A phenylalanine on a strand of the target, a bacterial HesB/YadR/YfhF-family protein, marks the site addressed by this nanobody (VHH). The site also takes in neighboring strands, loops and part of a helix. All structures and outcomes here are computed rather than measured, with each effect taken from a comparison of predicted interfaces.

Target sequence: MLTVTENAQSVVQGLTQGSPEESAGLRIAADDGQFAVTVVAAPQPDDVVVVAGNANVYVAGEVAPALEGQTLDAAETPDGVGFTLAQQA

Starting nanobody: EVQLVESGGGLVQAGGSLRLFCAASGFTVSRYTMAWLRQAPGKRREWVALINPGGETEYAKSVKDRFTISRDNAKNTVSLQMNSLKPEDTAIYFCAKWTNDGDHFMLSWGQGTQVTVSS

Predicted starting complex, target first:
């Protein structure tokens, strides 16, 4: 299962105003053999919903097995925000 | 050097319209997902709209059907048409570039342009 850090939860909530009643969120999918991350207004029918507190994080069903044991983290700067995926030991 | 310069902000009455512009340099806007974000006083910066390289768009629920993101590849600009403006749309609006790079994903934004909607 993908782990979402508190930093990433906070960033996603801010960007999407994520709450249980709001469907906008961060979506992880595959694009040309690489992971791609973007903001979406709602999950796709086959998306897996990742446990992320009050943040909405979605994973395309086809990539969910590949994210097993990985962590989504985030860091903010004055001129941007970065997300990272890293394997847990 | 990558730069994003927003313009077109100002004061407008509720129900009015405004068009924001983003001039990009150092990269080609059509090759990236471009977005508009906004930050209201005392609030966190939130996503408003995006347009991907294929021209597909997404909008935050609060602005859907009122705001339109578009891009002009010849001028290397992104625009946000804002109609039916409400006082809650008052914010600094930022143009942003979304970069996906393997296992690193960056959302970078410019300095912003102020939009104030009076009641």
């Amino acid at each position: 299962m993908l782990t979402v850090t508190e930093n990433a939860q906070s960033v996603v909530q801010g960007l999407t105003q994520g709450s249980p009643e709001e469907s906008a969120g961060l979506r992880i999918a595959a694009d040309d053999g690489q992971f791609a991350v973007t903001v979406v207004a709602a999950p796709q029918p086959d998306d897996v919903v990742v446990v992320a507190g009050n943040a909405n994080v979605y994973v395309a069903g086809e990539v969910a097995p590949a994210l097993e044991g990985q962590t989504l983290d985030a860091a903010e700067t004055p001129d941007g925000v970065g997300f990272t995926l890293a394997q847990q030991a | 050097e990558v730069q994003l310069v927003e313009s077109g902000g100002g004061l407008v009455q509720a129900g009015g319209s405004l068009r924001l512009f983003c001039a990009a340099s150092g990269f080609t806007v059509s090759r990236y997902t471009m977005a508009w974000l906004r930050q209201a006083p005392g609030k966190r910066r939130e996503w408003v709209a995006l347009i991907n390289p294929g021209g597909e768009t997404e909008y935050a629920k609060s602005v859907k059907d009122r705001f339109t993101i578009s891009r002009d590849n010849a001028k290397n600009t992104v625009s946000l048409q804002m109609n039916s403006l409400k006082p809650e749309d008052t914010a600094i609006y930022f143009c942003a570039k979304w970069t996906n790079d393997g296992d690193h994903f960056m959302l970078s934004w410019g300095q912003g342009t102020q939009v104030t909607v009076s009641s």

Numbering runs sequentially along each chain and follows no antibody scheme. Each step makes one edit to the incumbent, the best nanobody so far, and is compared with it.

## Step 1: F105L

F105 in CDR3 rests against target F35, V37, F83 and L85 and shares a backbone hydrogen bond with F83. With F105L, predicted affinity is much lower, and the edit is dropped. The nanobody can no longer be placed reliably, suggesting that leucine is too small to replace the ring in this hydrophobic patch.

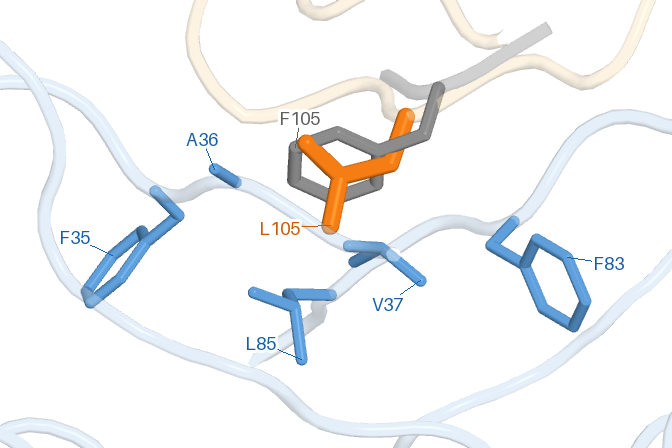
F105L, with the old side chain in gray, the new one in orange, and target F35, A36, V37, F83 and L85 in blue. These views use one predicted model apiece and draw its polar contacts as dashes; the discussion ignores those that don't recur across predictions.

## Step 2: D103G

D103G edits a CDR3 residue that touches target L85 and pairs with its backbone. The edit is predicted to be neutral, so the incumbent stays. Glycine keeps the hydrogen bond but loses the packing, while binder W98 gains contact with target V39. Removing the charge may offset the lost packing.

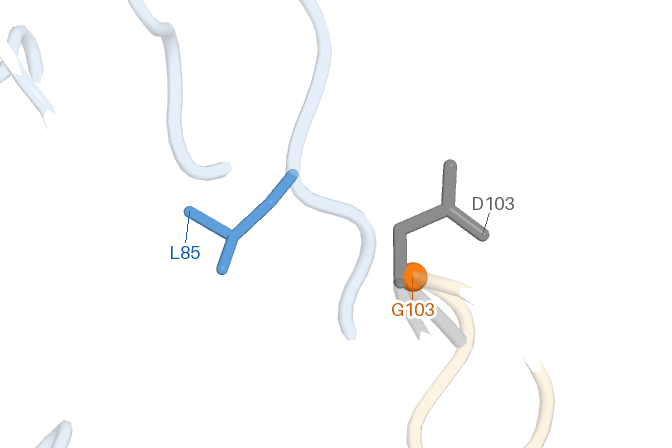
D103G beside target L85.

## Step 3: L107I

L107 in CDR3 contacts target L15 and V81 and bonds to V81 backbone to backbone. L107I is predicted to be tolerated, without displacing the incumbent. Isoleucine keeps both V81 interactions but loses L15, and binder W98 trades target F83 for V39. The L15 contact appears dispensable here.

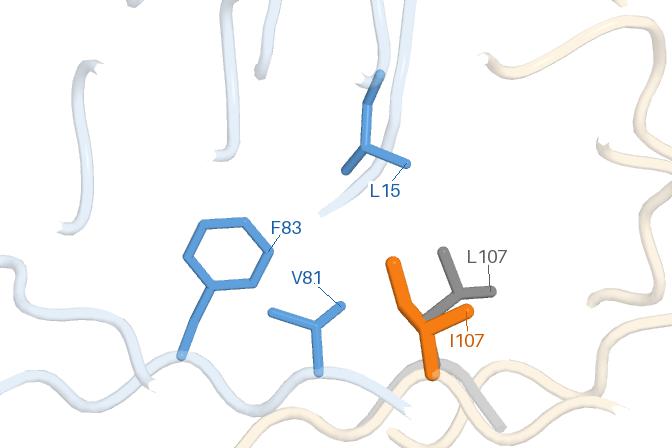
L107I with target L15, V81 and F83.

## Step 4: N100Y

N100Y replaces a CDR3 asparagine that lies against target A36 and hydrogen-bonds to the V37 backbone. Computed binding goes down sharply, and asparagine stays. No dependable binding arrangement emerges, possibly because a ring cannot fit so close to the target strand.

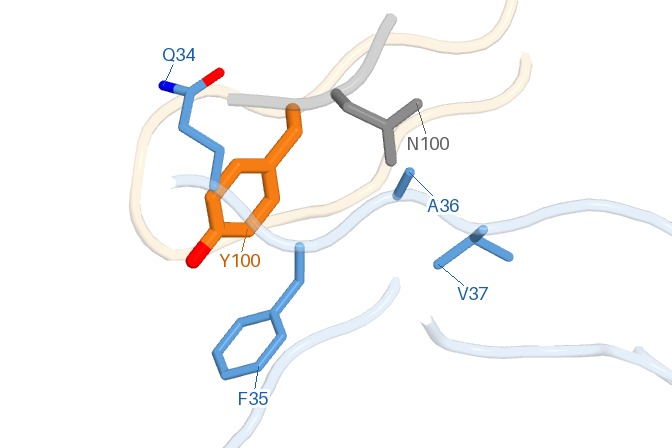
N100Y beside target Q34, F35, A36 and V37.

## Step 5: P53R

P53 in CDR2 makes no consistent contact with the target. P53R comes out ahead in the prediction and is carried forward. Arginine forms a salt bridge with target D31, so the gain probably comes from a long, positive side chain reaching a charge that proline cannot use.

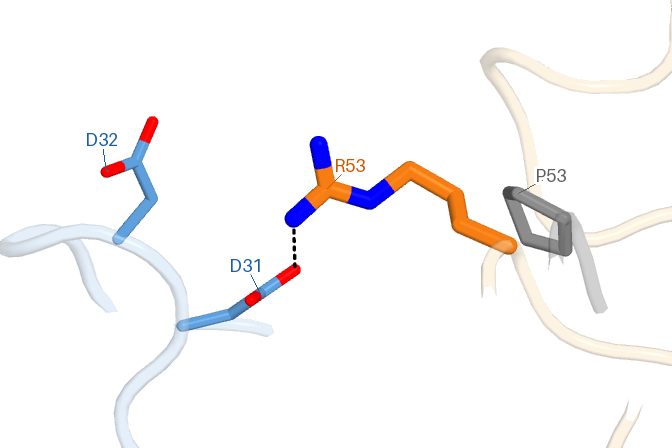
P53R with target D31 and D32.

## Step 6: L50Y

L50Y edits a CDR2 leucine that leans on target V39. It is predicted to be strongly deleterious and is discarded. Tyrosine still touches V39, so the contacts do not explain the loss, although the ring may be too bulky for this position.

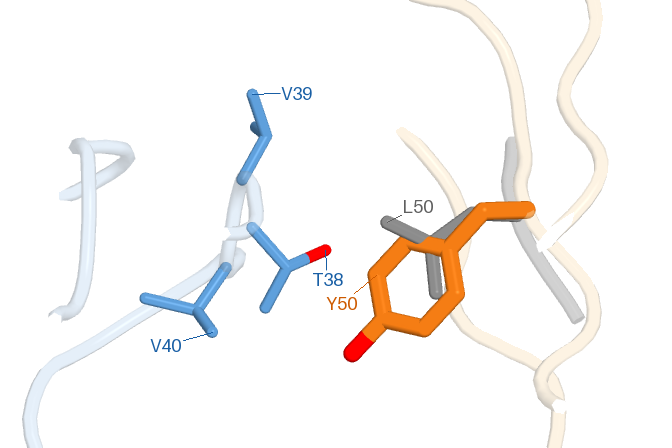
L50Y near target T38, V39 and V40.

## Step 7: L107W

L107W puts tryptophan in place of the leucine that contacts target L15 and V81. Predicted affinity is far lower, leaving the incumbent in place, and the modelled complex becomes uncertain. Since isoleucine is tolerated, the likely problem is size, which could disrupt the backbone pairing with V81.

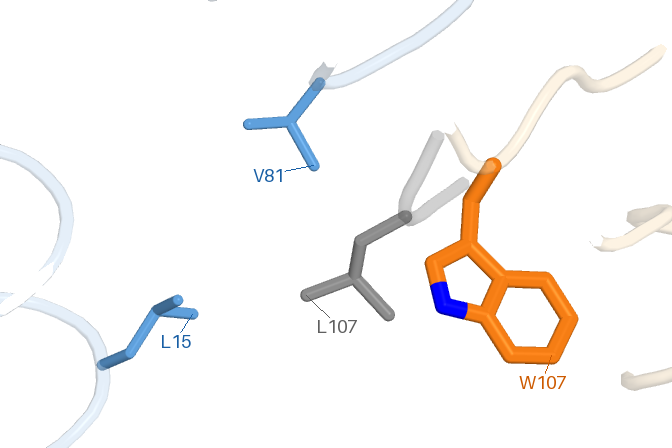
L107W with target L15 and V81.

## Step 8: D103N

D103N swaps an acid for an amide at the position that touches target L85 and bonds to its backbone. Computed binding goes up, and the edit joins P53R in the incumbent. The contacts are unchanged and offer no explanation. One reading, consistent with glycine's neutrality, is that removing the charge helps when a side chain remains to meet L85.

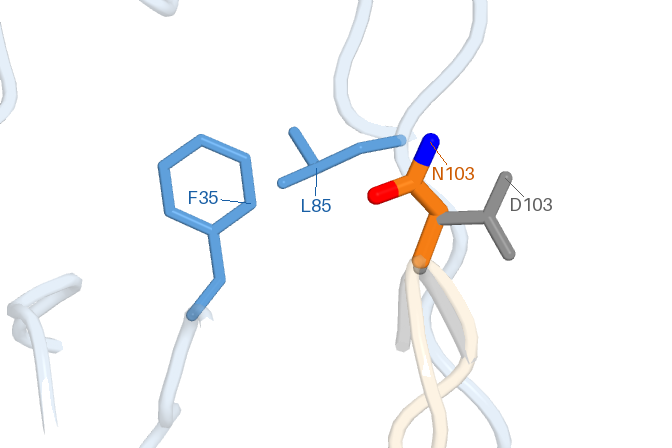
D103N near target F35 and L85.

## Step 9: M106Y

M106 in CDR3 lies across target V81 and G82. M106Y comes out level in the prediction and is not kept. Tyrosine only grazes those residues, and binder W109 loses contact with V81, suggesting that this packing contributes little.

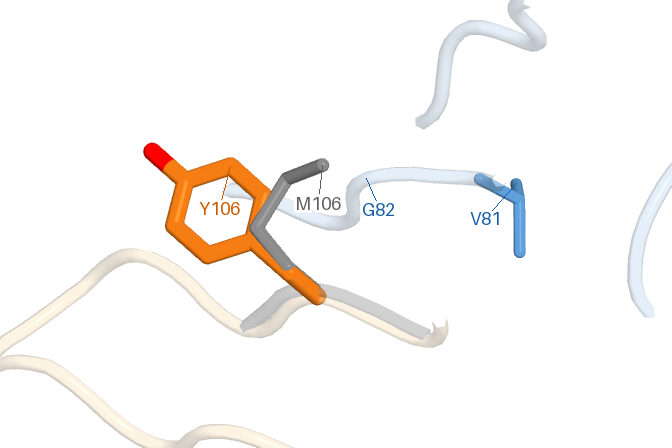
M106Y beside target V81 and G82.

## Step 10: N100W

N100W introduces tryptophan where asparagine meets target A36 and the V37 backbone. The edit is predicted to be severely damaging and is set aside. As with tyrosine, the nanobody has no reliable placement, which supports the inference that large rings do not fit here.

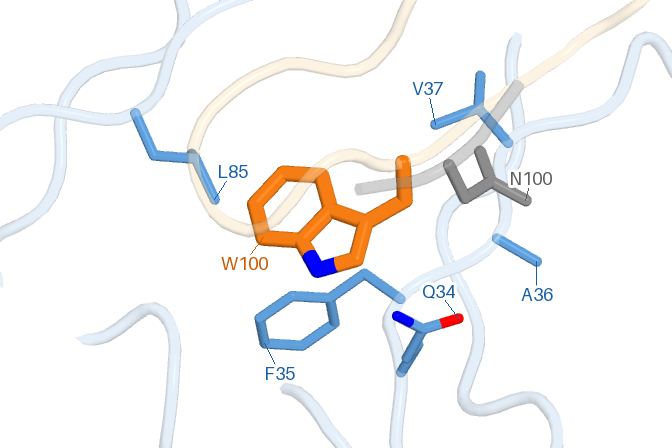
N100W with target Q34, F35, A36, V37 and L85.

## Step 11: L50D

L50D exchanges the leucine against target V39 for a short acidic residue. It is predicted to be beneficial and enters the incumbent. Aspartate hydrogen-bonds to target T38, and binder W47 and E58 both gain contact with target V40. These additions seem to outweigh two losses elsewhere: the bond from binder N100 to target V37, and the contact of binder L107 with target L15.

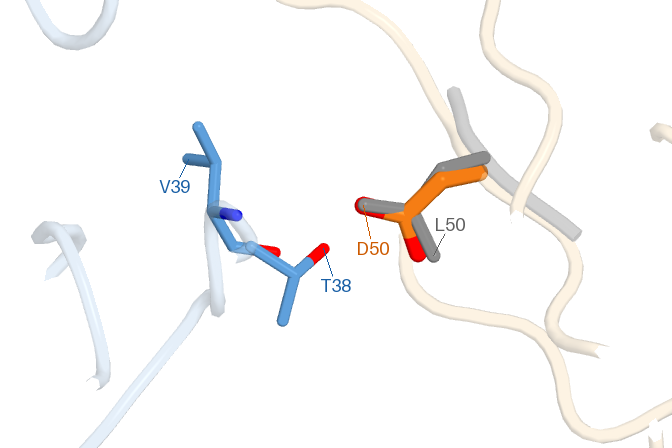
L50D beside target T38 and V39.

## Step 12: M106L

M106L places a branched side chain where methionine covers target V81 and G82. Predicted affinity is essentially unchanged, and methionine is retained. Leucine makes only slight contact with either residue. Binder L107 regains target L15, while binder K61 loses a contact with target E22 and binder W109 loses its bond to the target P78 backbone. These shifts may be minor or may cancel.

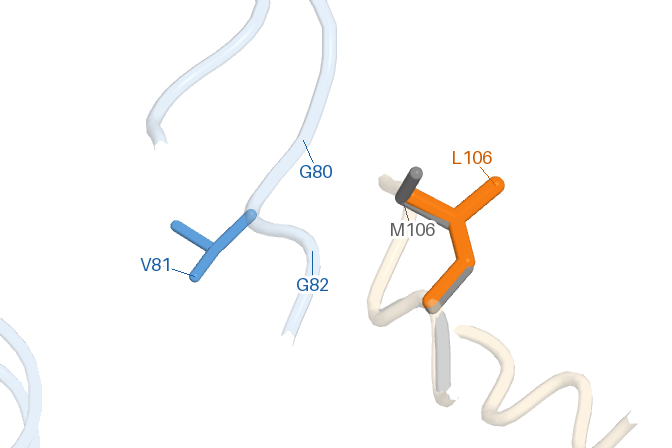
M106L with target G80, V81 and G82.

## Step 13: N103L

The incumbent's N103 touches target L85 and pairs with its backbone. N103L is predicted to be neutral and is not adopted. Leucine preserves both interactions and also reaches target F35, while binder K61 loses target E22. An uncharged side chain of about this size seems sufficient, whether polar or not.

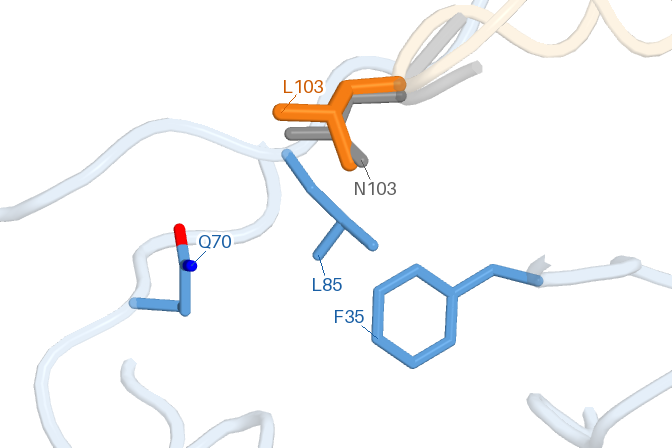
N103L near target F35, Q70 and L85.

## Step 14: F105Y

F105Y adds a hydroxyl to the ring that now sits among target F35, A36, V37, F83 and L85. The variant comes out behind in the prediction, so phenylalanine stays. Tyrosine keeps the F83 backbone bond and all the packing except A36. Binder N100 trades its A36 contact for hydrogen bonds to target Q34 and the F35 backbone, while binder N103 and K61 lose packing against target L85 and E22, respectively. The hydroxyl probably suits this nonpolar patch poorly and shifts the neighboring residues.

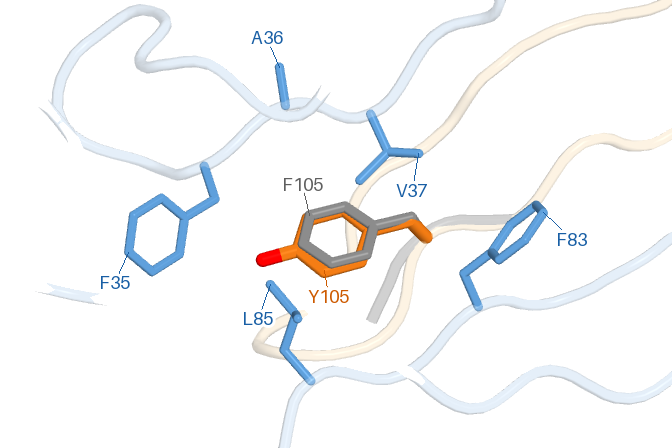
F105Y among target F35, A36, V37, F83 and L85.

## Step 15: M106Y with D50

M106Y again replaces the methionine over target V81 and G82, this time in an incumbent carrying D50. Computed binding holds steady, and the incumbent stands. Tyrosine now hydrogen-bonds to target T77 and D79 and lies against G80, V81 and G82. The added contacts bring no evident gain, perhaps because the new bonds merely replace bonds to water.

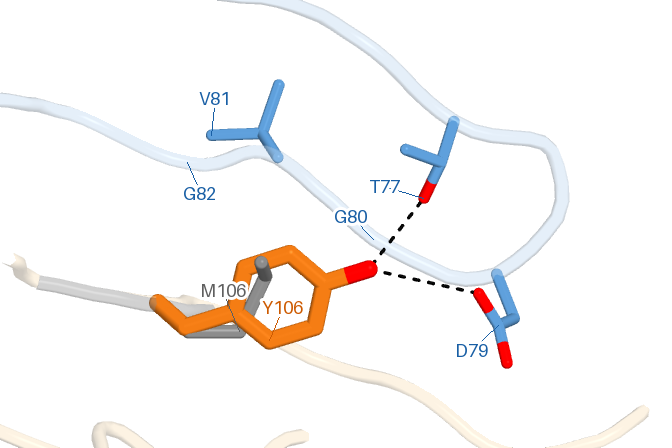
M106Y with target T77, D79, G80, V81 and G82.

## Step 16: H104S

H104 in CDR3 rests on target T84. H104S is predicted to be tolerated, with no advantage that would carry it forward. Serine only brushes target F83 and T84, implying that the histidine ring adds little.

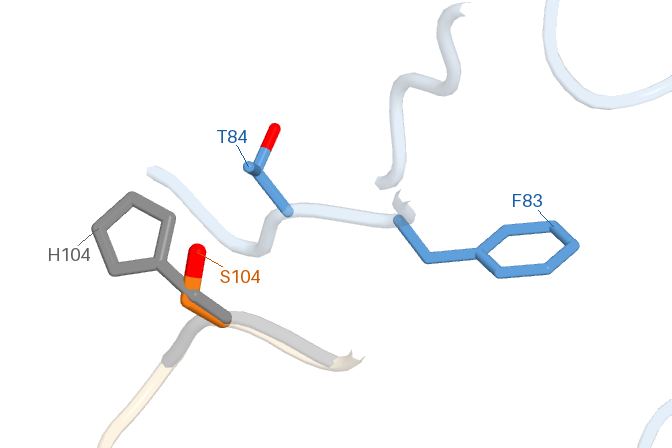
H104S beside target F83 and T84.

## Step 17: M106V

M106V shortens the side chain that contacts target V81 and G82. The prediction puts it about even with the incumbent, which is retained. Valine scarcely reaches either residue. Binder H104 gains a hydrogen bond to target T84, binder L107 regains target L15, and binder K61 loses target E22. Together with leucine and tyrosine, this suggests a permissive position.

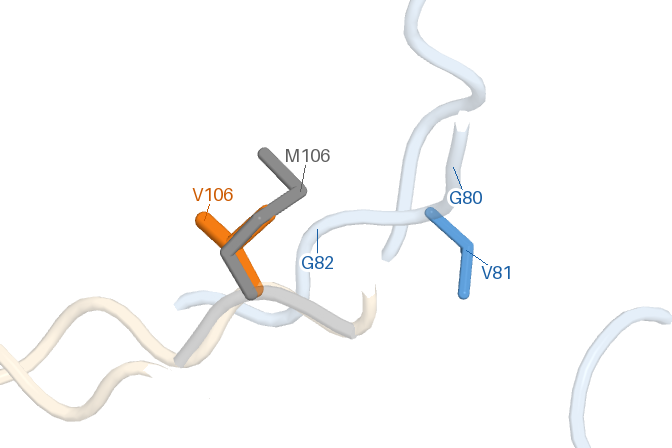
M106V near target G80, V81 and G82.

## The resulting design

The best design overall is the incumbent from step 11, which carries L50D, P53R and D103N. Its predicted affinity is much higher than that of the start, and its interface is modelled with confidence.

Final sequence: EVQLVESGGGLVQAGGSLRLFCAASGFTVSRYTMAWLRQAPGKRREWVADINRGGETEYAKSVKDRFTISRDNAKNTVSLQMNSLKPEDTAIYFCAKWTNDGNHFMLSWGQGTQVTVSS

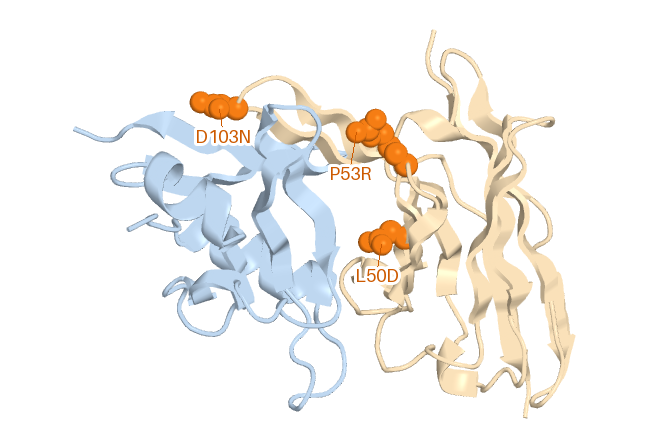
The final complex, with the target in pale blue, the binder in pale orange, and the side chains that differ from the start as orange spheres.

## What the predictions favor

The predictions favor a binder that runs alongside the target backbone, with binder positions 103, 105, 107 and 109 hydrogen-bonded to target L85, F83, V81 and D79. Phenylalanine is the preferred residue of those tried at 105, leucine or isoleucine suits 107, and an uncharged side chain such as asparagine or leucine suits 103. In CDR2, polar partners are favored: aspartate at 50 for target T38 and arginine at 53 for target D31. Binder R44, W47, W98 and W109 also make broad modelled contacts, but no edit tests their contribution.

Binder positions 104 and 106 accept every replacement tried, without predicted gain. The edits to avoid are large aromatic residues at 50, 100 and 107 and leucine at 105, all of which sharply lower predicted affinity, along with tyrosine at 105, which lowers it less.